Antibody variants against a helical face of a Methylovorus Aha1 family protein

The surface covered by this antibody Fv was mostly a single helix near the C-terminus of its target, an Activator of Hsp90 ATPase 1 (Aha1) family protein from Methylovorus. Glutamates marked one end, alanines, a leucine and an arginine filled the middle, and a more polar stretch led toward the tail. Nothing was measured in a lab: all structures and outcomes were computed.

Target: MSTATLSCIISIVIQRPWQEVYRFASQPENLSAWATGLGRGIRRVEDDWVADGPEGPIRICFCKANDHGVLDHWVYPDDDNEIYIPMRVIANGNAAELMFTLFRQPGTSDEQFAEDEAWVLRDLANLKSLLEAHAA

Starting design: VH: EVQLVQSGAEVKKPGSSVKVSCKASGGNFSEALISWVRQAPGQGLEWMGVINVLYGNGNYAQKFQGRVTITADESTSTAYMELSSLRSEDTAVYYCARLAGGSLTGPLEYWGQGTLVTVSS VL: NFMLTQPHSVSESPGKTVTISCTRSSGRIYAKLVQWYQQRPGSAPTTVIYEGKKRPSGVPDRFSGSIDSSSNSASLTISGLKTEDEADYYCQSFDFQLMNKVFGGGTKLTVL

A model of the two together, with the target as the first chain:
């Protein structure tokens, strides 16, 4: 049993107030607007959310609304697996710093982990572009 | 399946503006990301900017910030690129292109035929 | 921000193999973010490799892409070279700081 898994922290600066970023990113309905691979949307099922993932339906559980910029969620690609997605947004002056911790999943090669990092960067870039529509 | 047809060649004087159109057919235009890329004679490709048709947001290369405006009209399935304060250095072929997969980092999968804009006095 | 550096030109005989390099000046190169385009004279570019290694439908399997992390570079390899492969080739990646696409300077491939 390993003690800790390999991880990296991926961050991006969004030129909007952090509260605006939080308000948008904390709403589960908005996930498909910036996160790729979720089909056309995400729907509520009881206390959880379901999206159309690449290999079938996935269940997503979001943390409760909070005043601390916590955007944590848990992805269940099937009944036996849980993927923890820690996300945080904090102020960076008048802008927002959005952080994503990527954990290496079991059996993932170094090369695949690097490509997973690129996937996260792409999704964060989509979110940045969407929220900065007024930046000039 | 997706096709992009651009407006015809233009000859412009320095200091004027040009607006190139890019009409899409096939695919779902409302979910498109449309980029503009130019190529000066004998030169390489230069990215100008992008628009997300669904949300109306875009991003421009710093070199063109303040001179370029990229828009989309969903009702006509047409994207536009307007470049103002034209100089002789703006003489180029201007391409529109659609990104694959709805992602800013994806390939430019479908390209228009190009529009030659010549800026001369 | 970064630059993508390609050789200005390469040449090789029909039937042989050519490799075109694309070196990123700063920051890590990621396969998922790299595309290669072919442009014949008078025509719009077309994608021959996307996400560093993948071929679009209709592109012959003699076109392949690779990443070398140690040199921070991508490569386009064309085997079984044909005269129809004579074109300009551009690599392209994405700059997350500037939020824009970055093209390499282009490589003219001559098939002799």
């Amino acid at each position: 049993m390993s003690t800790a898994t390999l991880s990296c922290i991926i961050s991006i600066v969004i030129q909007r107030p952090w509260q605006e970023v939080y308000r948008f990113a904390s709403q589960p309905e908005n996930l498909s607007a910036w996160a790729t691979g979720l089909g056309r949307g995400i729907r509520r099922v009881e206390d959880d959310w379901v999206a159309d993932g690449p290999e079938g339906p996935i269940r997503i559980c979001f943390c409760k609304a909070n005043d601390h910029g916590v955007l944590d969620h848990w992805v269940y690609p099937d009944d036996d697996n849980e993927i923890y997605i820690p996300m945080r947004v904090i102020a960076n002056g008048n802008a927002a710093e959005l952080m994503f911790t990527l954990f290496r999943q079991p059996g993932t090669s170094d090369e695949q982990f690097a490509e997973d990092e690129a996937w996260v960067l792409r999704d964060l870039a989509n979110l940045k572009s969407l929220l900065e529509a007024h930046a000039a | 399946e997706v096709q992009l047809v651009q407006s015809g060649a233009e000859v412009k004087k320095p200091g004027s503006s040009v607006k190139v159109s890019c009409k899409a057919s096939g695919g779902n235009f409302s979910e498109a990301l449309i980029s503009w890329v130019r190529q000066a004679p004998g030169q390489g490709l230069e990215w100008m900017g992008v628009i997300n048709v669904l949300y109306g947001n875009g991003n421009y290369a710093q070199k063109f910030q303040g001179r370029v405006t990229i828009t989309a009209d969903e009702s006509t399935s047409t994207a536009y690129m307007e470049l103002s304060s034209l100089r002789s250095e703006d003489t180029a072929v201007y391409y529109c292109a659609r990104l694959a997969g709805g992602s800013l980092t994806g390939p430019l999968e479908y390209w228009g035929q190009g529009t030659l804009v010549t800026v001369s006095s | 921000n970064f630059m993508l550096t390609q050789p200005h030109s390469v040449s090789e005989s029909p039937g042989k193999t050519v490799t075109i390099s694309c070196t990123r000046s700063s920051g890590r190169i990621y396969a998922k973010l790299v595309q290669w385009y072919q442009q014949r004279p008078g025509s719009a570019p077309t994608t021959v490799i996307y996400e560093g290694k993948k071929r679009p439908s209709g592109v012959p399997d003699r076109f392949s892409g690779s990443i070398d992390s140690s040199s921070n570079s991508a490569s386009l390899t064309i085997s079984g070279l044909k005269t129809e492969d004579e074109a300009d080739y551009y690599c392209q990646s994405f700059d997350f700081q500037l939020m824009n696409k970055v093209f390499g300077g282009g490589t003219k491939l001559t098939v002799l």

Numbering is sequential along each chain, and antibody residues are labelled VH or VL. Each variant was built on and compared with the parent sequence, meaning the best design up to that point.

1. VH Ser103Lys was predicted to bind far worse. The serine, in CDR-H3, had rested against target Arg122, and with lysine there was no reliable placement of the antibody. A long, positive side chain beside an arginine probably brought both crowding and repulsion.

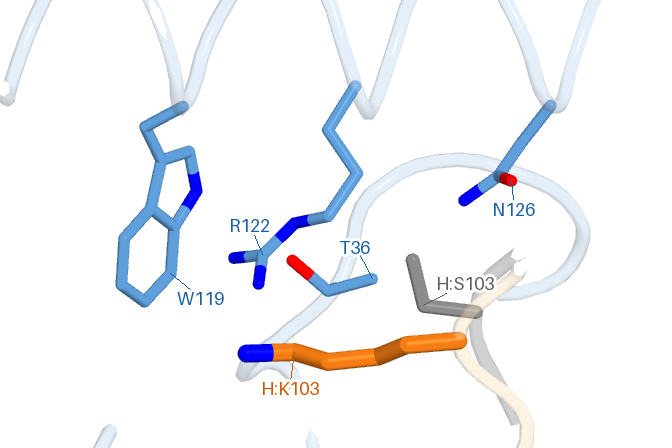
VH Ser103Lys overlaid on the parent pose, with the old side chain in gray, the new one in orange, and target Thr36, Trp119, Arg122 and Asn126 in blue. Dashes in these pictures mark polar contacts in a single prediction; the text goes by what most predictions agree on, which may be fewer bonds.

2. With VL Phe96Gly, predicted binding was much worse. This CDR-L3 ring had covered target Leu121, Arg122 and Ala125 in the middle of the helix. The variant's pose was uncertain, but glycine has no side chain to cover that patch and may also have loosened the loop.

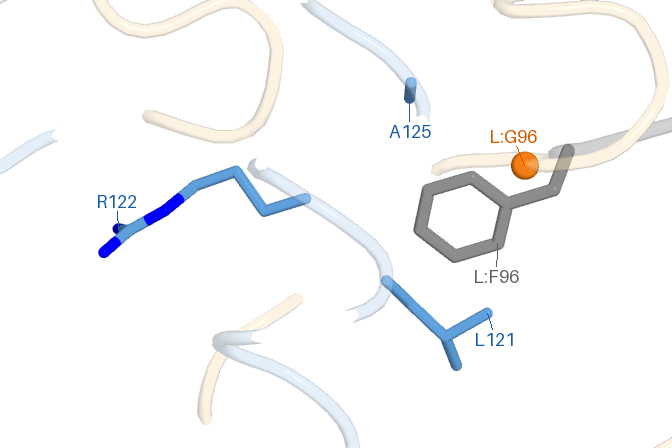
VL Phe96Gly overlaid on the parent pose, beside target Leu121, Arg122 and Ala125.

3. VH Thr105Tyr also came out far worse in predicted binding. Threonine had lain against target Arg122 from CDR-H3, whereas the tyrosine variant had no dependable binding mode. The ring may have been too large for the space beside the arginine.

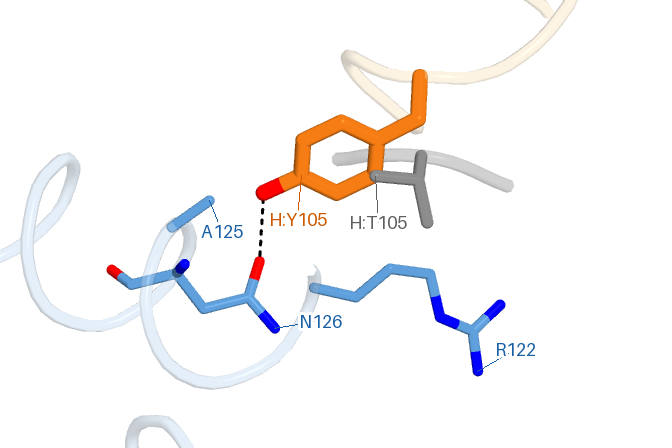
VH Thr105Tyr with target Arg122, Ala125 and Asn126.

4. The CDR-L1 change VL Tyr30Met gave a variant expected to bind much worse. Tyrosine had stretched across target Ala114, Glu117, Ala118 and Leu121 and formed a hydrogen bond to Glu117. No trustworthy contacts could be read for methionine, which is hydrophobic but lacks the flat ring and hydroxyl that likely suited this partly polar patch.

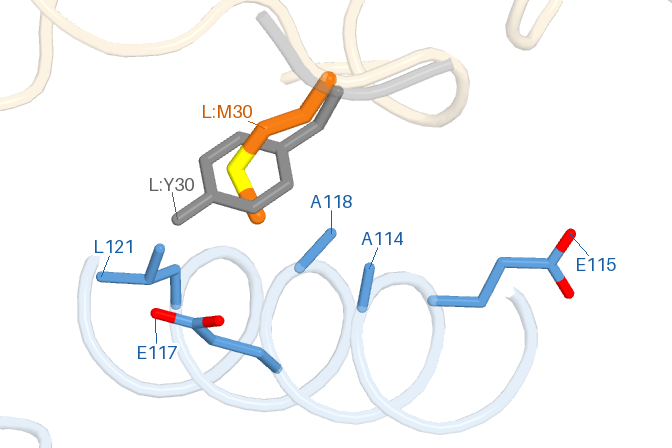
VL Tyr30Met with target Ala114, Glu115, Glu117, Ala118 and Leu121.

5. VL Glu51Arg, in CDR-L2, made predicted binding far worse. The glutamate had only grazed target Arg122, yet the variant had no convincing pose. Charges act beyond direct contact, so the reversal plausibly turned attraction into repulsion.

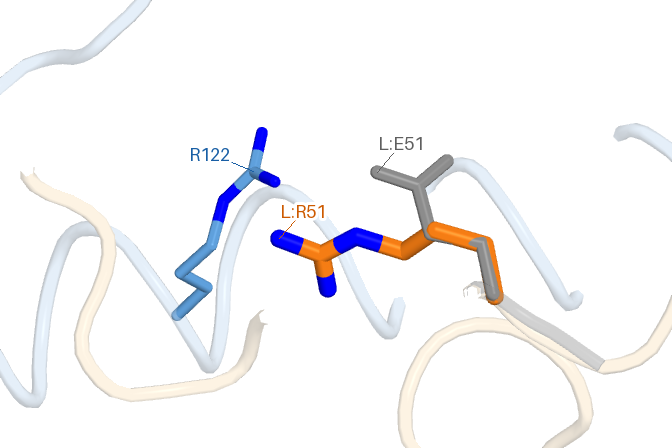
VL Glu51Arg overlaid on the parent pose, near target Arg122.

6. The variant carrying VH Asn57Tyr was predicted to bind much worse. This CDR-H2 asparagine had hydrogen-bonded to the backbone and side chain of target Ser129 while leaning on Ala133. Tyrosine left the complex ill-defined, perhaps because its ring could not fit so close to the end of the helix.

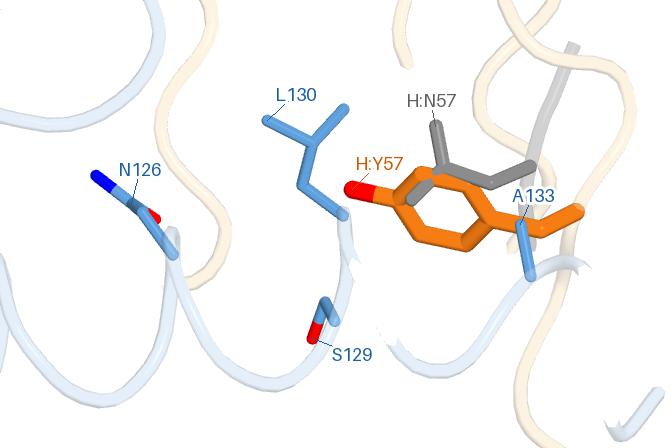
VH Asn57Tyr with target Asn126, Ser129, Leu130 and Ala133.

7. Modelled binding was far worse with VH Thr105Asn. Threonine's contact with target Arg122 gave way to an uncertain pose. Since both tyrosine and the much smaller asparagine fared badly, bulk alone seemed an incomplete explanation, and threonine's branched shape may have supported the loop.

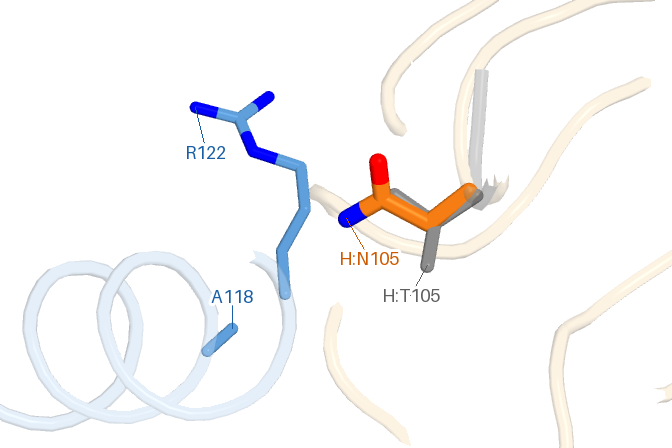
VH Thr105Asn overlaid on the parent pose, near target Ala118 and Arg122.

8. VL Glu51Gln was likewise predicted to bind far worse, leaving the starting design as the parent sequence. Glutamine keeps nearly the shape of glutamate without its charge, yet the antibody could not be placed with confidence. Together with the arginine variant, this suggested that the negative charge near target Arg122 mattered despite the light contact.

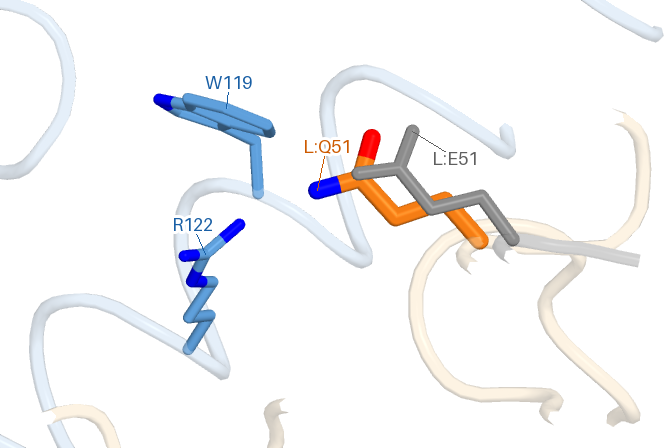
VL Glu51Gln with target Trp119 and Arg122.

9. VL Leu33Phe was predicted to bind far better and became the parent sequence. From CDR-L1, leucine had reached only target Ala118, while phenylalanine also covered Leu121 and Arg122. The small alanine probably left room for a broad ring to lie against the helix. Nearby, VL Arg28 gained a salt bridge to target Glu117. There were apparent costs: VL Lys32 came close to the like-charged target Arg122, VH Thr105 lost its packing on that arginine, VL Tyr30 left target Ala114, and VL Ala31 lost its backbone hydrogen bond to target Glu115.

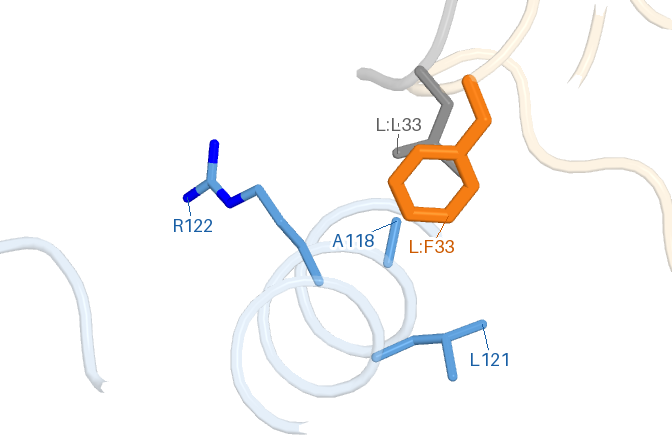
VL Leu33Phe with target Ala118, Leu121 and Arg122.

10. VL Arg28Glu made expected binding much worse and was dropped. It replaced the CDR-L1 arginine paired with target Glu117, and no reliable pose remained. The likely cause was a salt bridge exchanged for repulsion between acids.

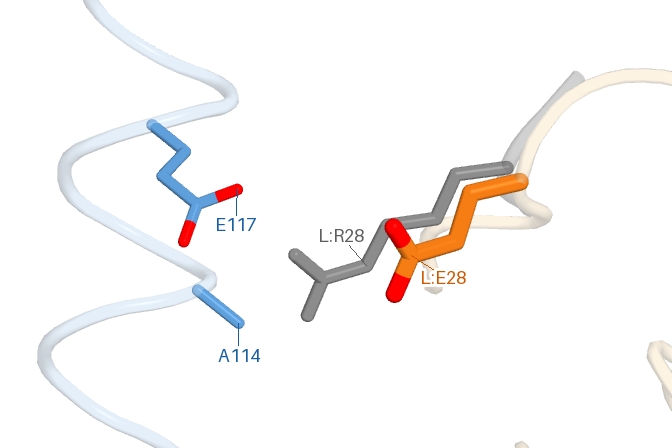
VL Arg28Glu overlaid on the parent pose, near target Ala114 and Glu117.

11. With VH Leu104Val, the antibody was predicted to bind better, and the change was carried forward. Leucine had only brushed target Asn126 and Ser129. Valine sat against target Ala125 and Ser129, and its backbone formed a hydrogen bond to Asn126. Its neighbour VH Ser103 gained packing on target Arg122 and its own hydrogen bond to Asn126, so the shorter side chain may have let CDR-H3 settle closer to the helix.

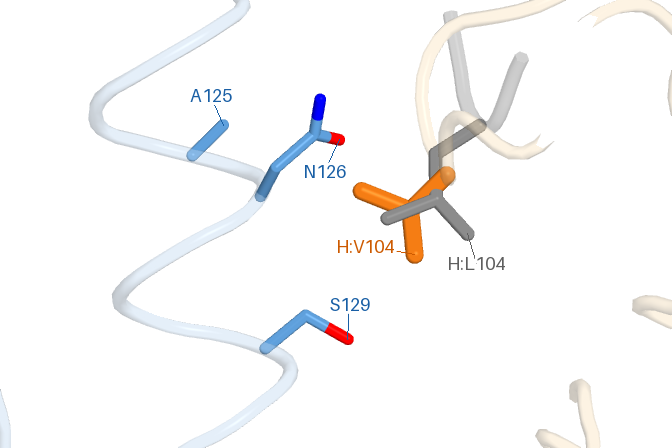
VH Leu104Val with target Ala125, Asn126 and Ser129.

12. VL Lys53Asn left predicted binding about the same and was not kept. The CDR-L2 lysine had formed a salt bridge with target Glu111, while asparagine made no consistent contact. That bridge lay at the edge of the site, where exposure to water may have made it worth little.

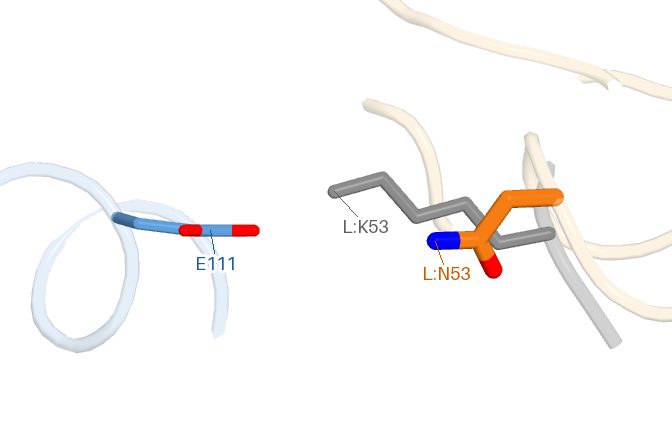
VL Lys53Asn with target Glu111.

13. VH Asn57Ala gave better predicted binding and joined the parent sequence. By then the asparagine only rested on target Ala133, without its original hydrogen bonds. Alanine lightly touched target Leu130, Ala133 and His134, while VH Asn59 now packed against target Ser129 and hydrogen-bonded to its backbone and side chain. A small residue apparently made room for that neighbour, consistent with the poor result for tyrosine here.

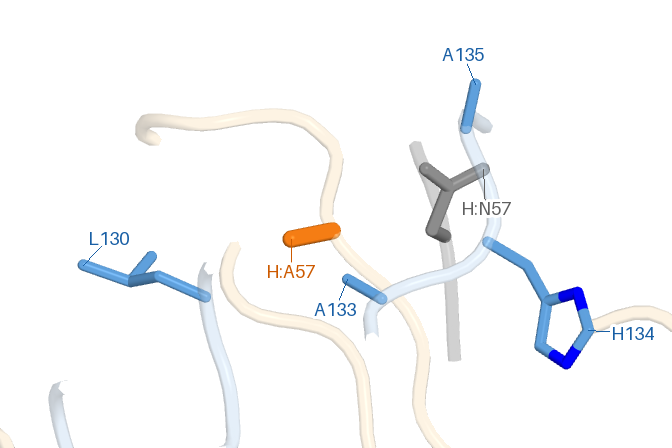
VH Asn57Ala with target Leu130, Ala133, His134 and Ala135.

14. Predicted binding was essentially unchanged by VL Phe94Tyr, so the parent sequence stood. Either ring in this CDR-L3 position only skimmed target Ala125, and the added hydroxyl found no partner on the target. VL Met99 traded contact with target Ala125 for Glu132, with no evident net benefit.

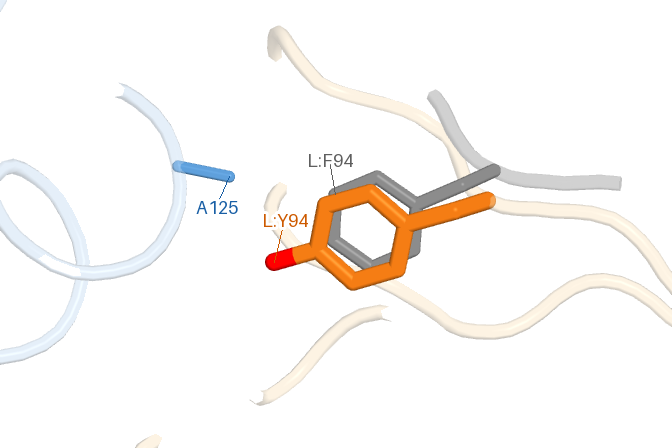
VL Phe94Tyr with target Ala125.

The best design combined VL Leu33Phe, VH Leu104Val and VH Asn57Ala. It was predicted to bind far better than the start, with a confidently modelled interface.

Final design: VH: EVQLVQSGAEVKKPGSSVKVSCKASGGNFSEALISWVRQAPGQGLEWMGVINVLYGAGNYAQKFQGRVTITADESTSTAYMELSSLRSEDTAVYYCARLAGGSVTGPLEYWGQGTLVTVSS VL: NFMLTQPHSVSESPGKTVTISCTRSSGRIYAKFVQWYQQRPGSAPTTVIYEGKKRPSGVPDRFSGSIDSSSNSASLTISGLKTEDEADYYCQSFDFQLMNKVFGGGTKLTVL

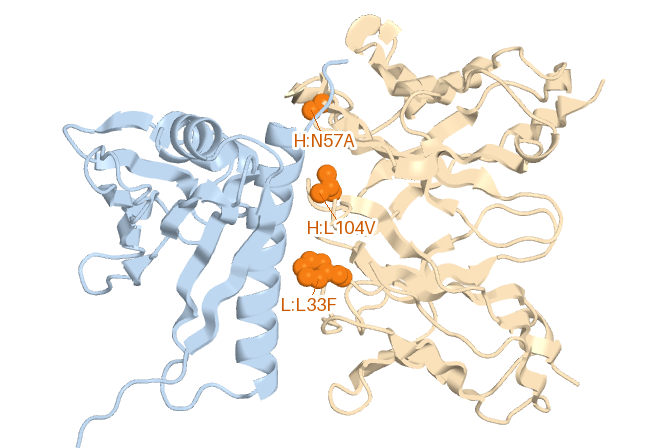
The whole final complex, with the target in pale blue, the antibody in pale orange and the side chains that differ from the start as orange spheres.

Against this target, the predictions favored aromatic rings over the middle of the helix. VL Tyr30, Phe33 and Phe96 together covered target Ala118, Leu121, Arg122 and Ala125, and the non-aromatic alternative at each position fared far worse. They also favored complementary charges, with VL Arg28 facing target Glu117 and VL Glu51 near target Arg122. The outlying salt bridge from VL Lys53 appeared dispensable.

On VH, the predictions preferred compact side chains: serine at 103, valine at 104, threonine at 105 (tested only in the starting design) and alanine at 57. In that arrangement CDR-H3 hydrogen-bonded to target Asn126, VH Asn59 to target Ser129, and the backbones of VH Gly56 and Gly58 to the target's tail. The changes to avoid were stripping the central rings, adding bulk to these VH loops, neutralizing VL Glu51, and introducing further positive charge near target Arg122 or negative charge near target Glu117.